Scientist: The target is a glutaredoxin domain-containing protein from Bacillaceae, possibly just one domain of it: MSTSIIVYTQQSCSHCHRQMEWMNKKHIPFEERDISNEDCRNEFLDLEGKGTPLTLLKSKNTNEIITGFNEKMLAKRLLLD

The starting binder is a nanobody, numbered sequentially along its chain rather than by an antibody scheme: EVQLLESGGGLVQPGGSLRLSCAASGRVDNIASAAWFRQAPGKERELVSEIDPDGNTYYADSVKGRFTISRDNSKNTLYLQMNSLKPEDTAVYYCNAVVADEILYIFYWGQGTLVTVSS

Co-folded model of the target and the binder:
Amino acid sequence: MSTSIIVYTQQSCSHCHRQMEWMNKKHIPFEERDISNEDCRNEFLDLEGKGTPLTLLKSKNTNEIITGFNEKMLAKRLLLD
Amino acid sequence: EVQLLESGGGLVQPGGSLRLSCAASGRVDNIASAAWFRQAPGKERELVSEIDPDGNTYYADSVKGRFTISRDNSKNTLYLQMNSLKPEDTAVYYCNAVVADEILYIFYWGQGTLVTVSS
């Protein structure tokens, strides 16, 4: 089963940059969607986003949202041993 | 936590001016950026103007040259000076503040203030 990962970000958001760097180091593929872009911002607002970074985990049957660079939660959900 | 309270909306004739205020209270020390959004009936909420932590400003094309965003950090208050108002500026205007915490840039919203531009 593949899971697609989308990270909604802002350029001024230091936690967004930290999360993307962490994900790159862990070799976790993701798509960045910068909410300075109008379409990406509308997506973020439609998800009722509470802040950035916002990580959307899309799988076959479920969508999950992780809010903020919570490294422990991200590791638990994204790193399968 | 941050609370935002907008004021200054009302009914104004085309060509007129209004100044919106947004007072922030609570834990205001970590406000990183602030913005005004608006929502007209039947439309999506759109960004009107934003001011970042360094004081750089952004304006939507539809309001450039007519609207000015500013802030007074001593009062924790964001302003939107709206000049040369047009009927298409009619909307509920929302204050938005972005607050940095340890893992998240949190978005806070006011309840909105109605601006009606009509003759």

How does it sit?

Colleague: Mostly through its CDR3 loop. Every structure and binding effect here is computed, and none is measured. The backbones of binder I103, Y105 and F107 hydrogen-bond to the backbones of target F69, T52 and K50, respectively, while those of binder D101 and E102 bond to target H15. Binder L104 rests against target G51, T52, T67 and G68. From the framework, F37, E44 and W109 meet a target helix at R41, N42 and L45.

Scientist: Taking that as the baseline, what does Y105Q do?

Colleague: It is predicted to weaken binding. The binder's tyrosine lies against target C13 and H15 and hydrogen-bonds to S14. Glutamine can form hydrogen bonds too, but it lacks the broad ring, which may be why this variant has no reliable placement on the target.

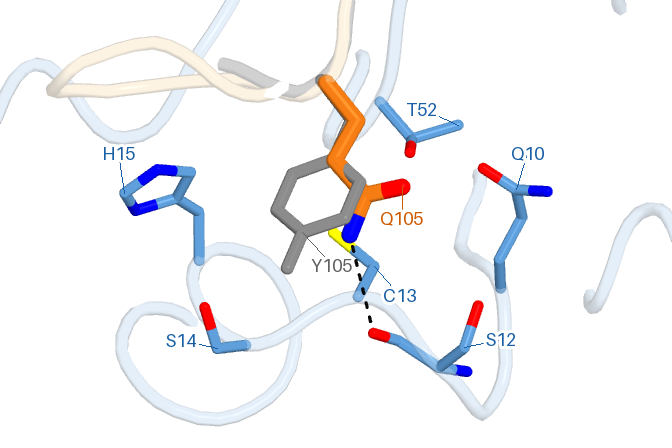
Y105Q near target C13, S14 and H15, with the old side chain in gray, the new one in orange and target residues in blue. Dashes in these pictures mark polar contacts in a single prediction; the text counts only contacts that most of the models share.

Scientist: What about D101N+I103V+Y105I?

Colleague: That is predicted to weaken binding sharply. It removes a charge at binder 101, shortens the side chain touching target F69 and N70, and replaces the ring beside target C13 and H15. The pose becomes uncertain, and the blame can't be assigned to any one edit.

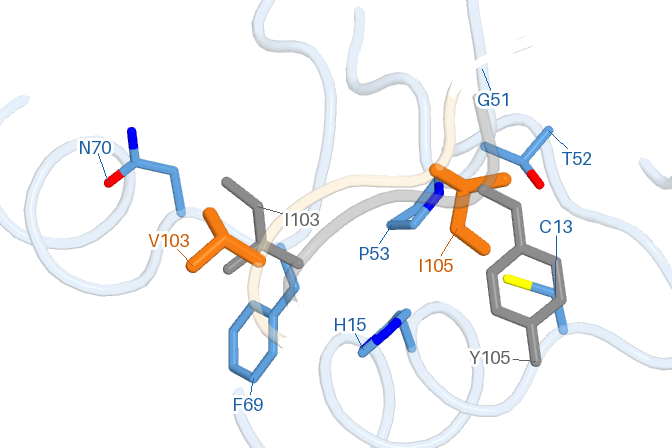
Y105I and I103V with target C13, H15, F69 and N70.

Scientist: And I103L alone?

Colleague: Predicted binding is about the same, so the baseline stays. Leucine keeps the backbone bond to target F69 but gives up packing against F69 and N70, and binder L104 loses touch with target T52, T67 and G68. New contacts, from binder L47 to target R41 and binder Y105 to target S12, may compensate.

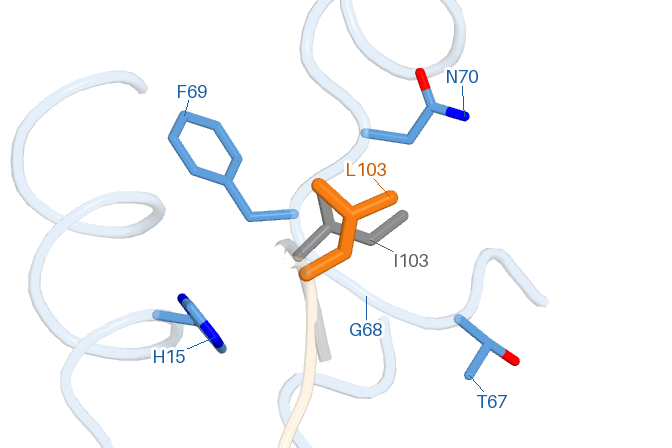
I103L beside target G68, F69 and N70.

Scientist: How does D101Q+L104F+F107A fare?

Colleague: It is expected to weaken binding greatly, and no dependable pose emerges. Alanine removes the ring that fills the space among target Q10, I35, F44, K50 and G51. Phenylalanine at binder 104 might also crowd the surface around target G51 and G68, but these effects can't be separated from each other or from D101Q.

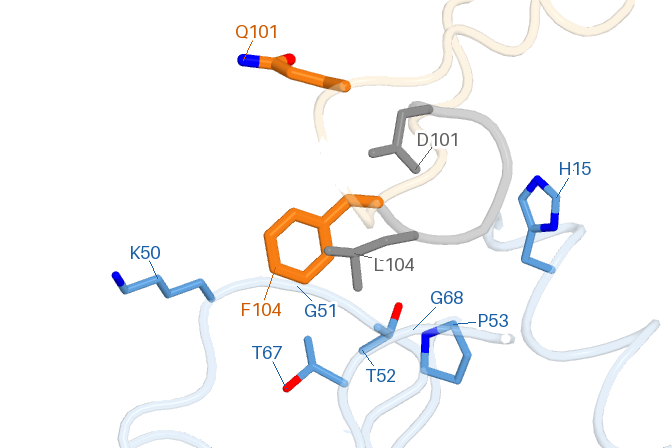
L104F and D101Q with target H15, G51, T67 and G68.

Scientist: What happens with Y105T?

Colleague: The prediction is much weaker binding, with no settled pose. Threonine has a hydroxyl, but it is short and branches next to the backbone, so it probably can't cover target C13 and H15 as tyrosine does.

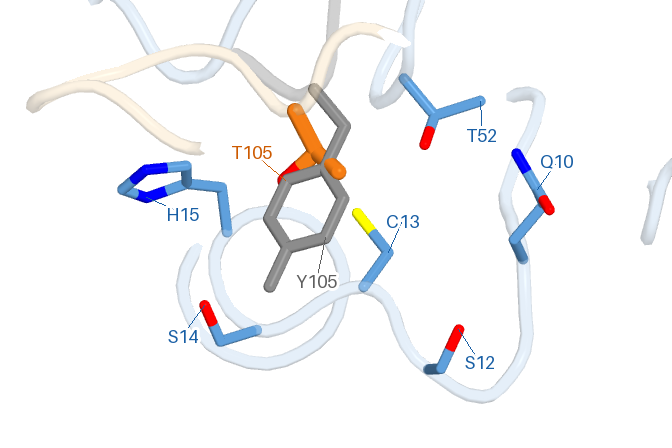
Y105T near target C13, H15 and T52.

Scientist: And Y105S?

Colleague: Serine is also predicted to weaken binding severely. Again the nanobody can't be placed with confidence. A hydroxyl on a small side chain seems no substitute for the tyrosine's nonpolar surface.

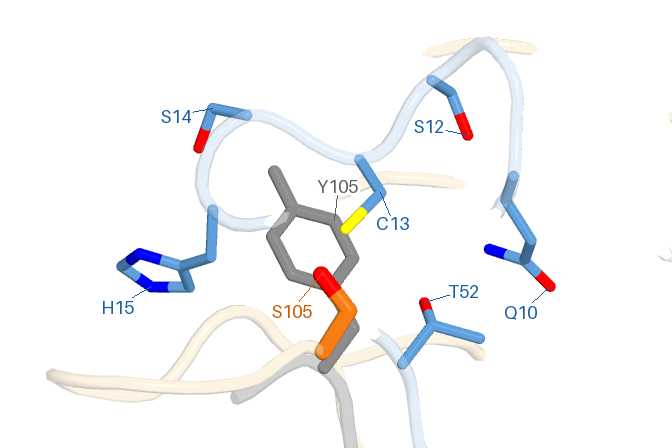
Y105S near target S12, C13, S14 and H15.

Scientist: What does L104M do?

Colleague: It is predicted to strengthen binding, and it becomes the baseline. Methionine keeps leucine's contacts with target G51, T67 and G68, though it drops T52, and binder I103 loses target N70. The contacts alone don't explain the gain. Perhaps a flexible, unbranched chain lies more comfortably over these glycines, where the target's backbone is exposed.

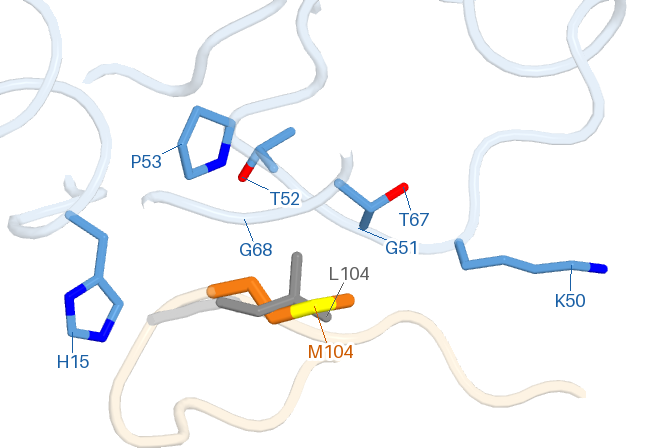
L104M with target G51, T52, T67 and G68.

Scientist: On that baseline, what about D101Y+Y105G+F107A?

Colleague: Together they are predicted to weaken binding drastically, leaving the pose unresolved. The binder loses both the ring against target C13 and H15 and the ring against target I35 and F44. Glycine may also loosen the loop, and tyrosine at binder 101 evidently doesn't make up the difference.

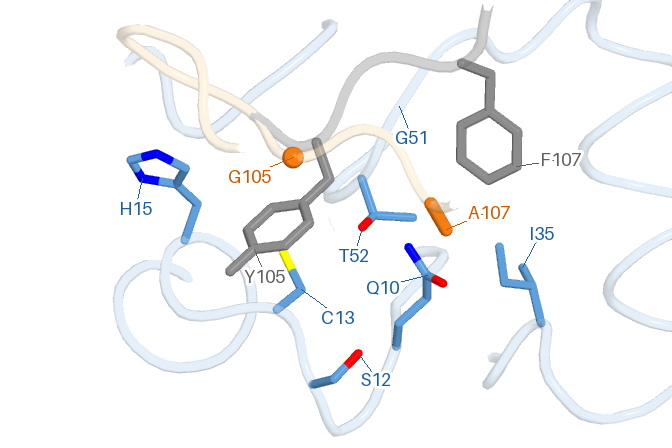
Y105G and F107A with target Q10, C13, H15 and I35.

Scientist: And F107D?

Colleague: A large loss of binding is predicted, without a trustworthy pose. The binder's phenylalanine sits against target Q10, I35, F44 and G51. Aspartate would put a short, charged group into that largely nonpolar space, where shedding its water is likely to be costly.

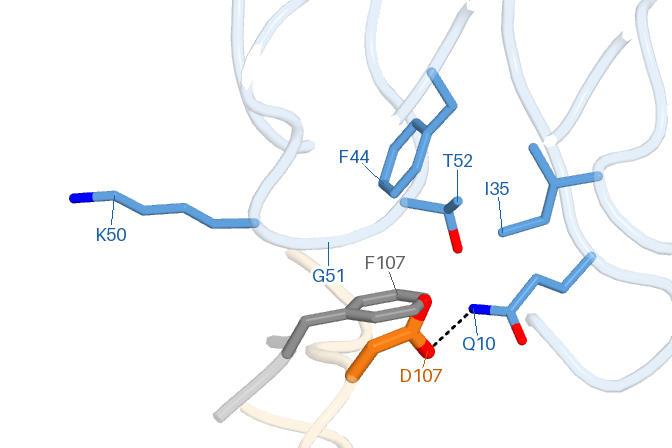
F107D among target Q10, I35, F44 and K50.

Scientist: How about D101G+E102L+Y105T?

Colleague: This variant is predicted to weaken binding. The backbone bonds from binder 101 and 102 to target H15 survive, as does the one from binder 105 to target T52. However, threonine makes none of tyrosine's packing with target C13 and H15, and binder I103 loses its packing with target F69. Why a pose holds here, when Y105T alone had none on the earlier baseline, is unclear.

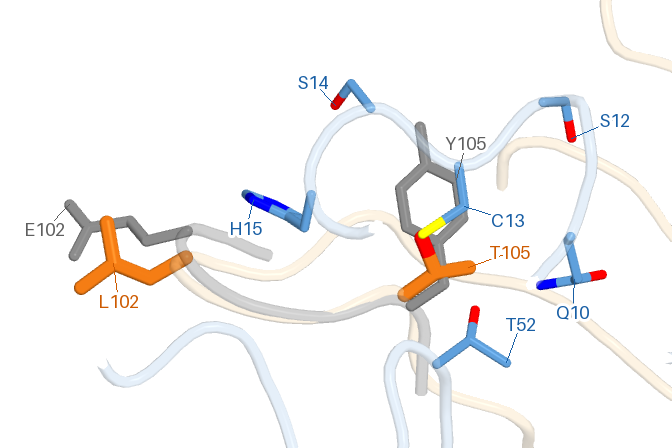
Y105T and E102L with target C13, H15 and T52.

Scientist: What is the result for F107T?

Colleague: It is predicted to weaken binding heavily, and the placement is again doubtful. Threonine is uncharged, so charge can't be the whole difficulty at binder 107. It is probably too small and polar to fill the space by target I35 and F44.

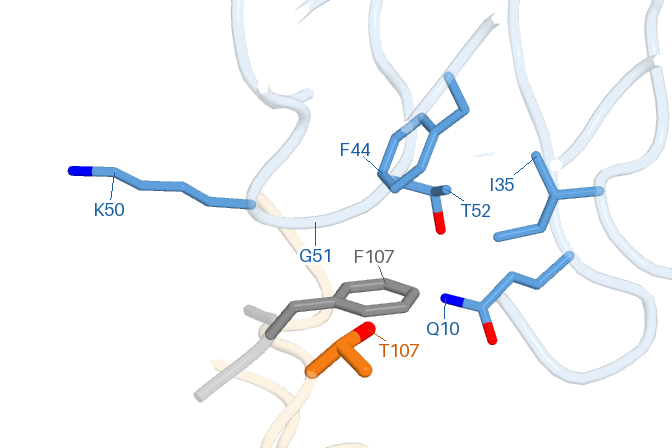
F107T near target Q10, I35 and F44.

Scientist: And F107M?

Colleague: Methionine is expected to weaken binding, though less than threonine or aspartate. It retains the backbone bond to target K50 and contact with F44, but no longer meets Q10, I35 or G51. That suggests a nonpolar chain can hold the pose, while filling the site takes something broader.

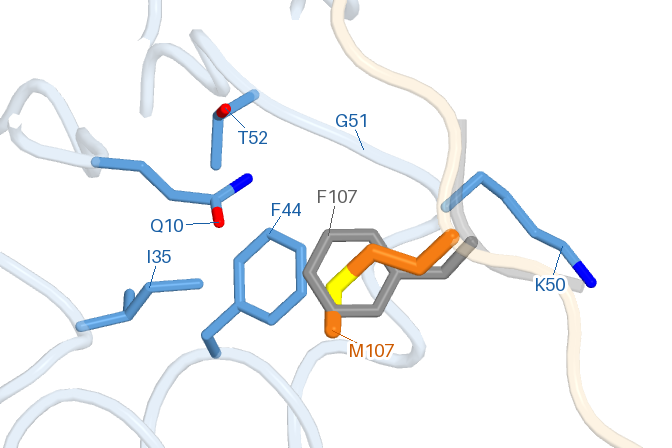
F107M with target Q10, I35, F44 and K50.

Scientist: What about D101F?

Colleague: Binding is predicted to weaken. Binder 101 bonds to target H15 through its backbone both before and after, and the ring adds no packing, so the contacts don't account for the loss. Phenylalanine may simply be left exposed to water, which suits aspartate better.

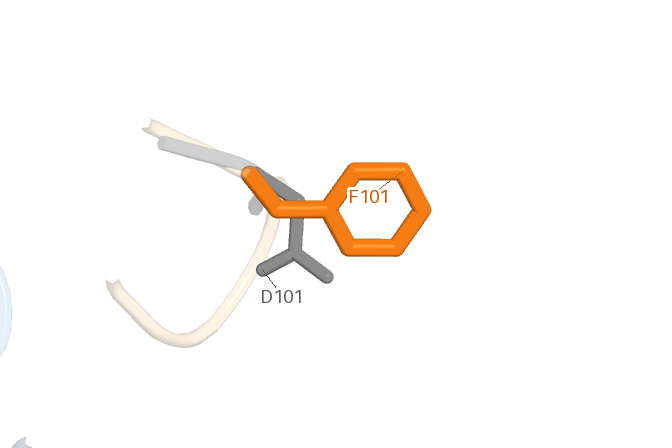
D101F, with no target residue close enough to be drawn.

Scientist: How does F107W turn out?

Colleague: It is predicted to strengthen binding greatly, and it joins L104M in the baseline. Tryptophan keeps the packing with target Q10, I35 and F44 and the backbone bond to K50. It gives up G51 but adds a hydrogen bond to Q10, and binder Y105 now touches target S12. The larger ring system, with its NH donor, seems well matched to a nonpolar pocket with a polar rim.

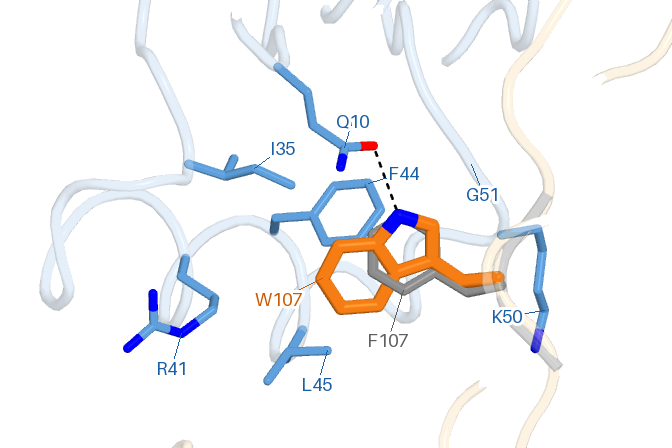
F107W among target Q10, I35, F44 and L45.

Scientist: From there, what does I103V+Y105I+I106E do?

Colleague: It is predicted to weaken binding markedly, with no convincing pose. Binder I106 only grazes target K50 and G51, whereas I103 lies against target G68 and F69, and Y105 against S12, C13 and H15. I103V and Y105I also appeared together in an earlier variant that lost its pose, which casts suspicion on the pair without isolating either.

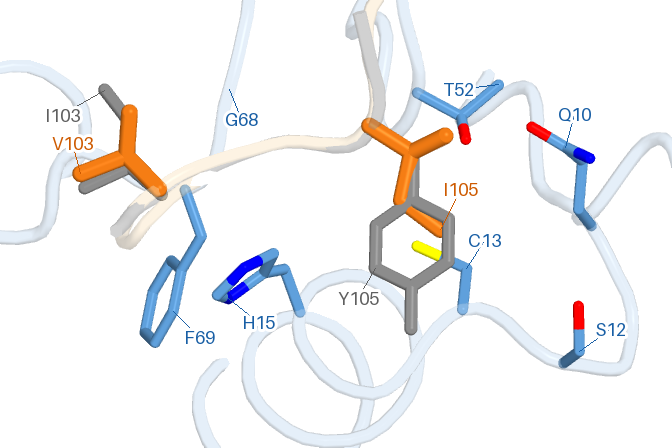
Y105I and I103V with target S12, C13, H15 and F69.

Scientist: And V98I+A100D+Y105L?

Colleague: The combination is predicted to strengthen binding, and all three edits enter the baseline. Binder 98 just brushes target Q10 either way. Alanine at binder 100 had no consistent contact, while aspartate hydrogen-bonds to target H15. Leucine at binder 105 keeps target C13 and the backbone bond to T52, gives up S12 and H15, and gains Q10.

So a ring isn't essential at 105, at least in this company. Leucine may supply enough nonpolar bulk while aspartate engages the histidine, but no variant separates their contributions.

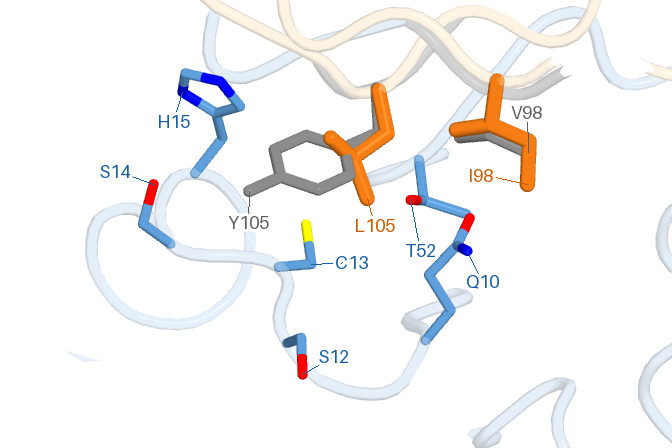
Y105L and V98I with target Q10, C13, H15 and T52.

Scientist: What about N30L+I103N+I106A?

Colleague: Predicted binding is essentially unchanged, so these edits aren't carried forward. Binder 30, in CDR1, makes no lasting contact as either residue, and 106 remains at the fringe of target K50 and G51. Asparagine at binder 103 keeps the backbone bond and packing with target F69 but loses G68 and N70. Binder W107 gains target L45, while M104 loses target G51. These positions may be tolerant, or the effects may cancel.

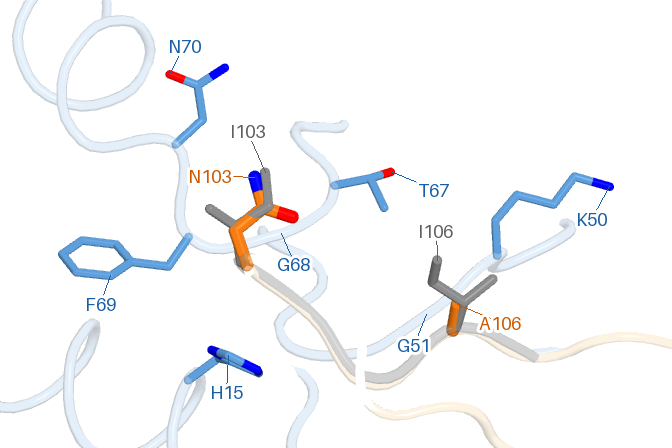
I103N and I106A with target K50, G51, G68 and F69.

Scientist: Which design is best overall?

Colleague: The one carrying V98I+A100D+L104M+Y105L+F107W, with a confidently modelled interface and much stronger predicted binding than the start: EVQLLESGGGLVQPGGSLRLSCAASGRVDNIASAAWFRQAPGKERELVSEIDPDGNTYYADSVKGRFTISRDNSKNTLYLQMNSLKPEDTAVYYCNAIVDDEIMLIWYWGQGTLVTVSS

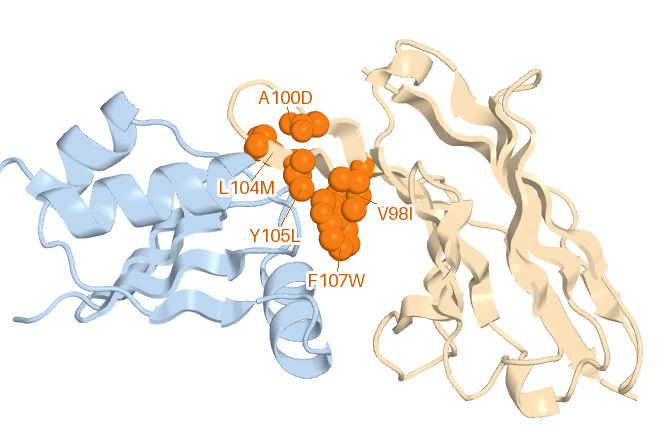
The whole final complex, with the target in pale blue, the binder in pale orange and side chains that differ from the start as orange spheres.

Scientist: So what does this target want from a binder?

Colleague: The predictions favor a CDR3 whose backbone pairs with target K50, T52 and F69 and bonds to H15. The clearest side-chain preference is for a large aromatic at binder 107, best of all tryptophan, which lies against target I35 and F44 and hydrogen-bonds to Q10. At binder 104 they favor methionine over leucine, across target G51, T67 and G68. At 105 they favor substantial nonpolar surface against target C13: tyrosine, or leucine when accompanied by I98 and by D100, which bonds to target H15.

Binder 103 appears more forgiving where its backbone bond survives. Framework F37 and W109 add packing at target R41 and L45, while binder E44 touches target N42 but sits near the like charge of D46, an untested concern. The predictions argue against small or charged side chains at binder 107, glutamine, serine or threonine at 105, and phenylalanine at 101, where it finds nothing to lie against.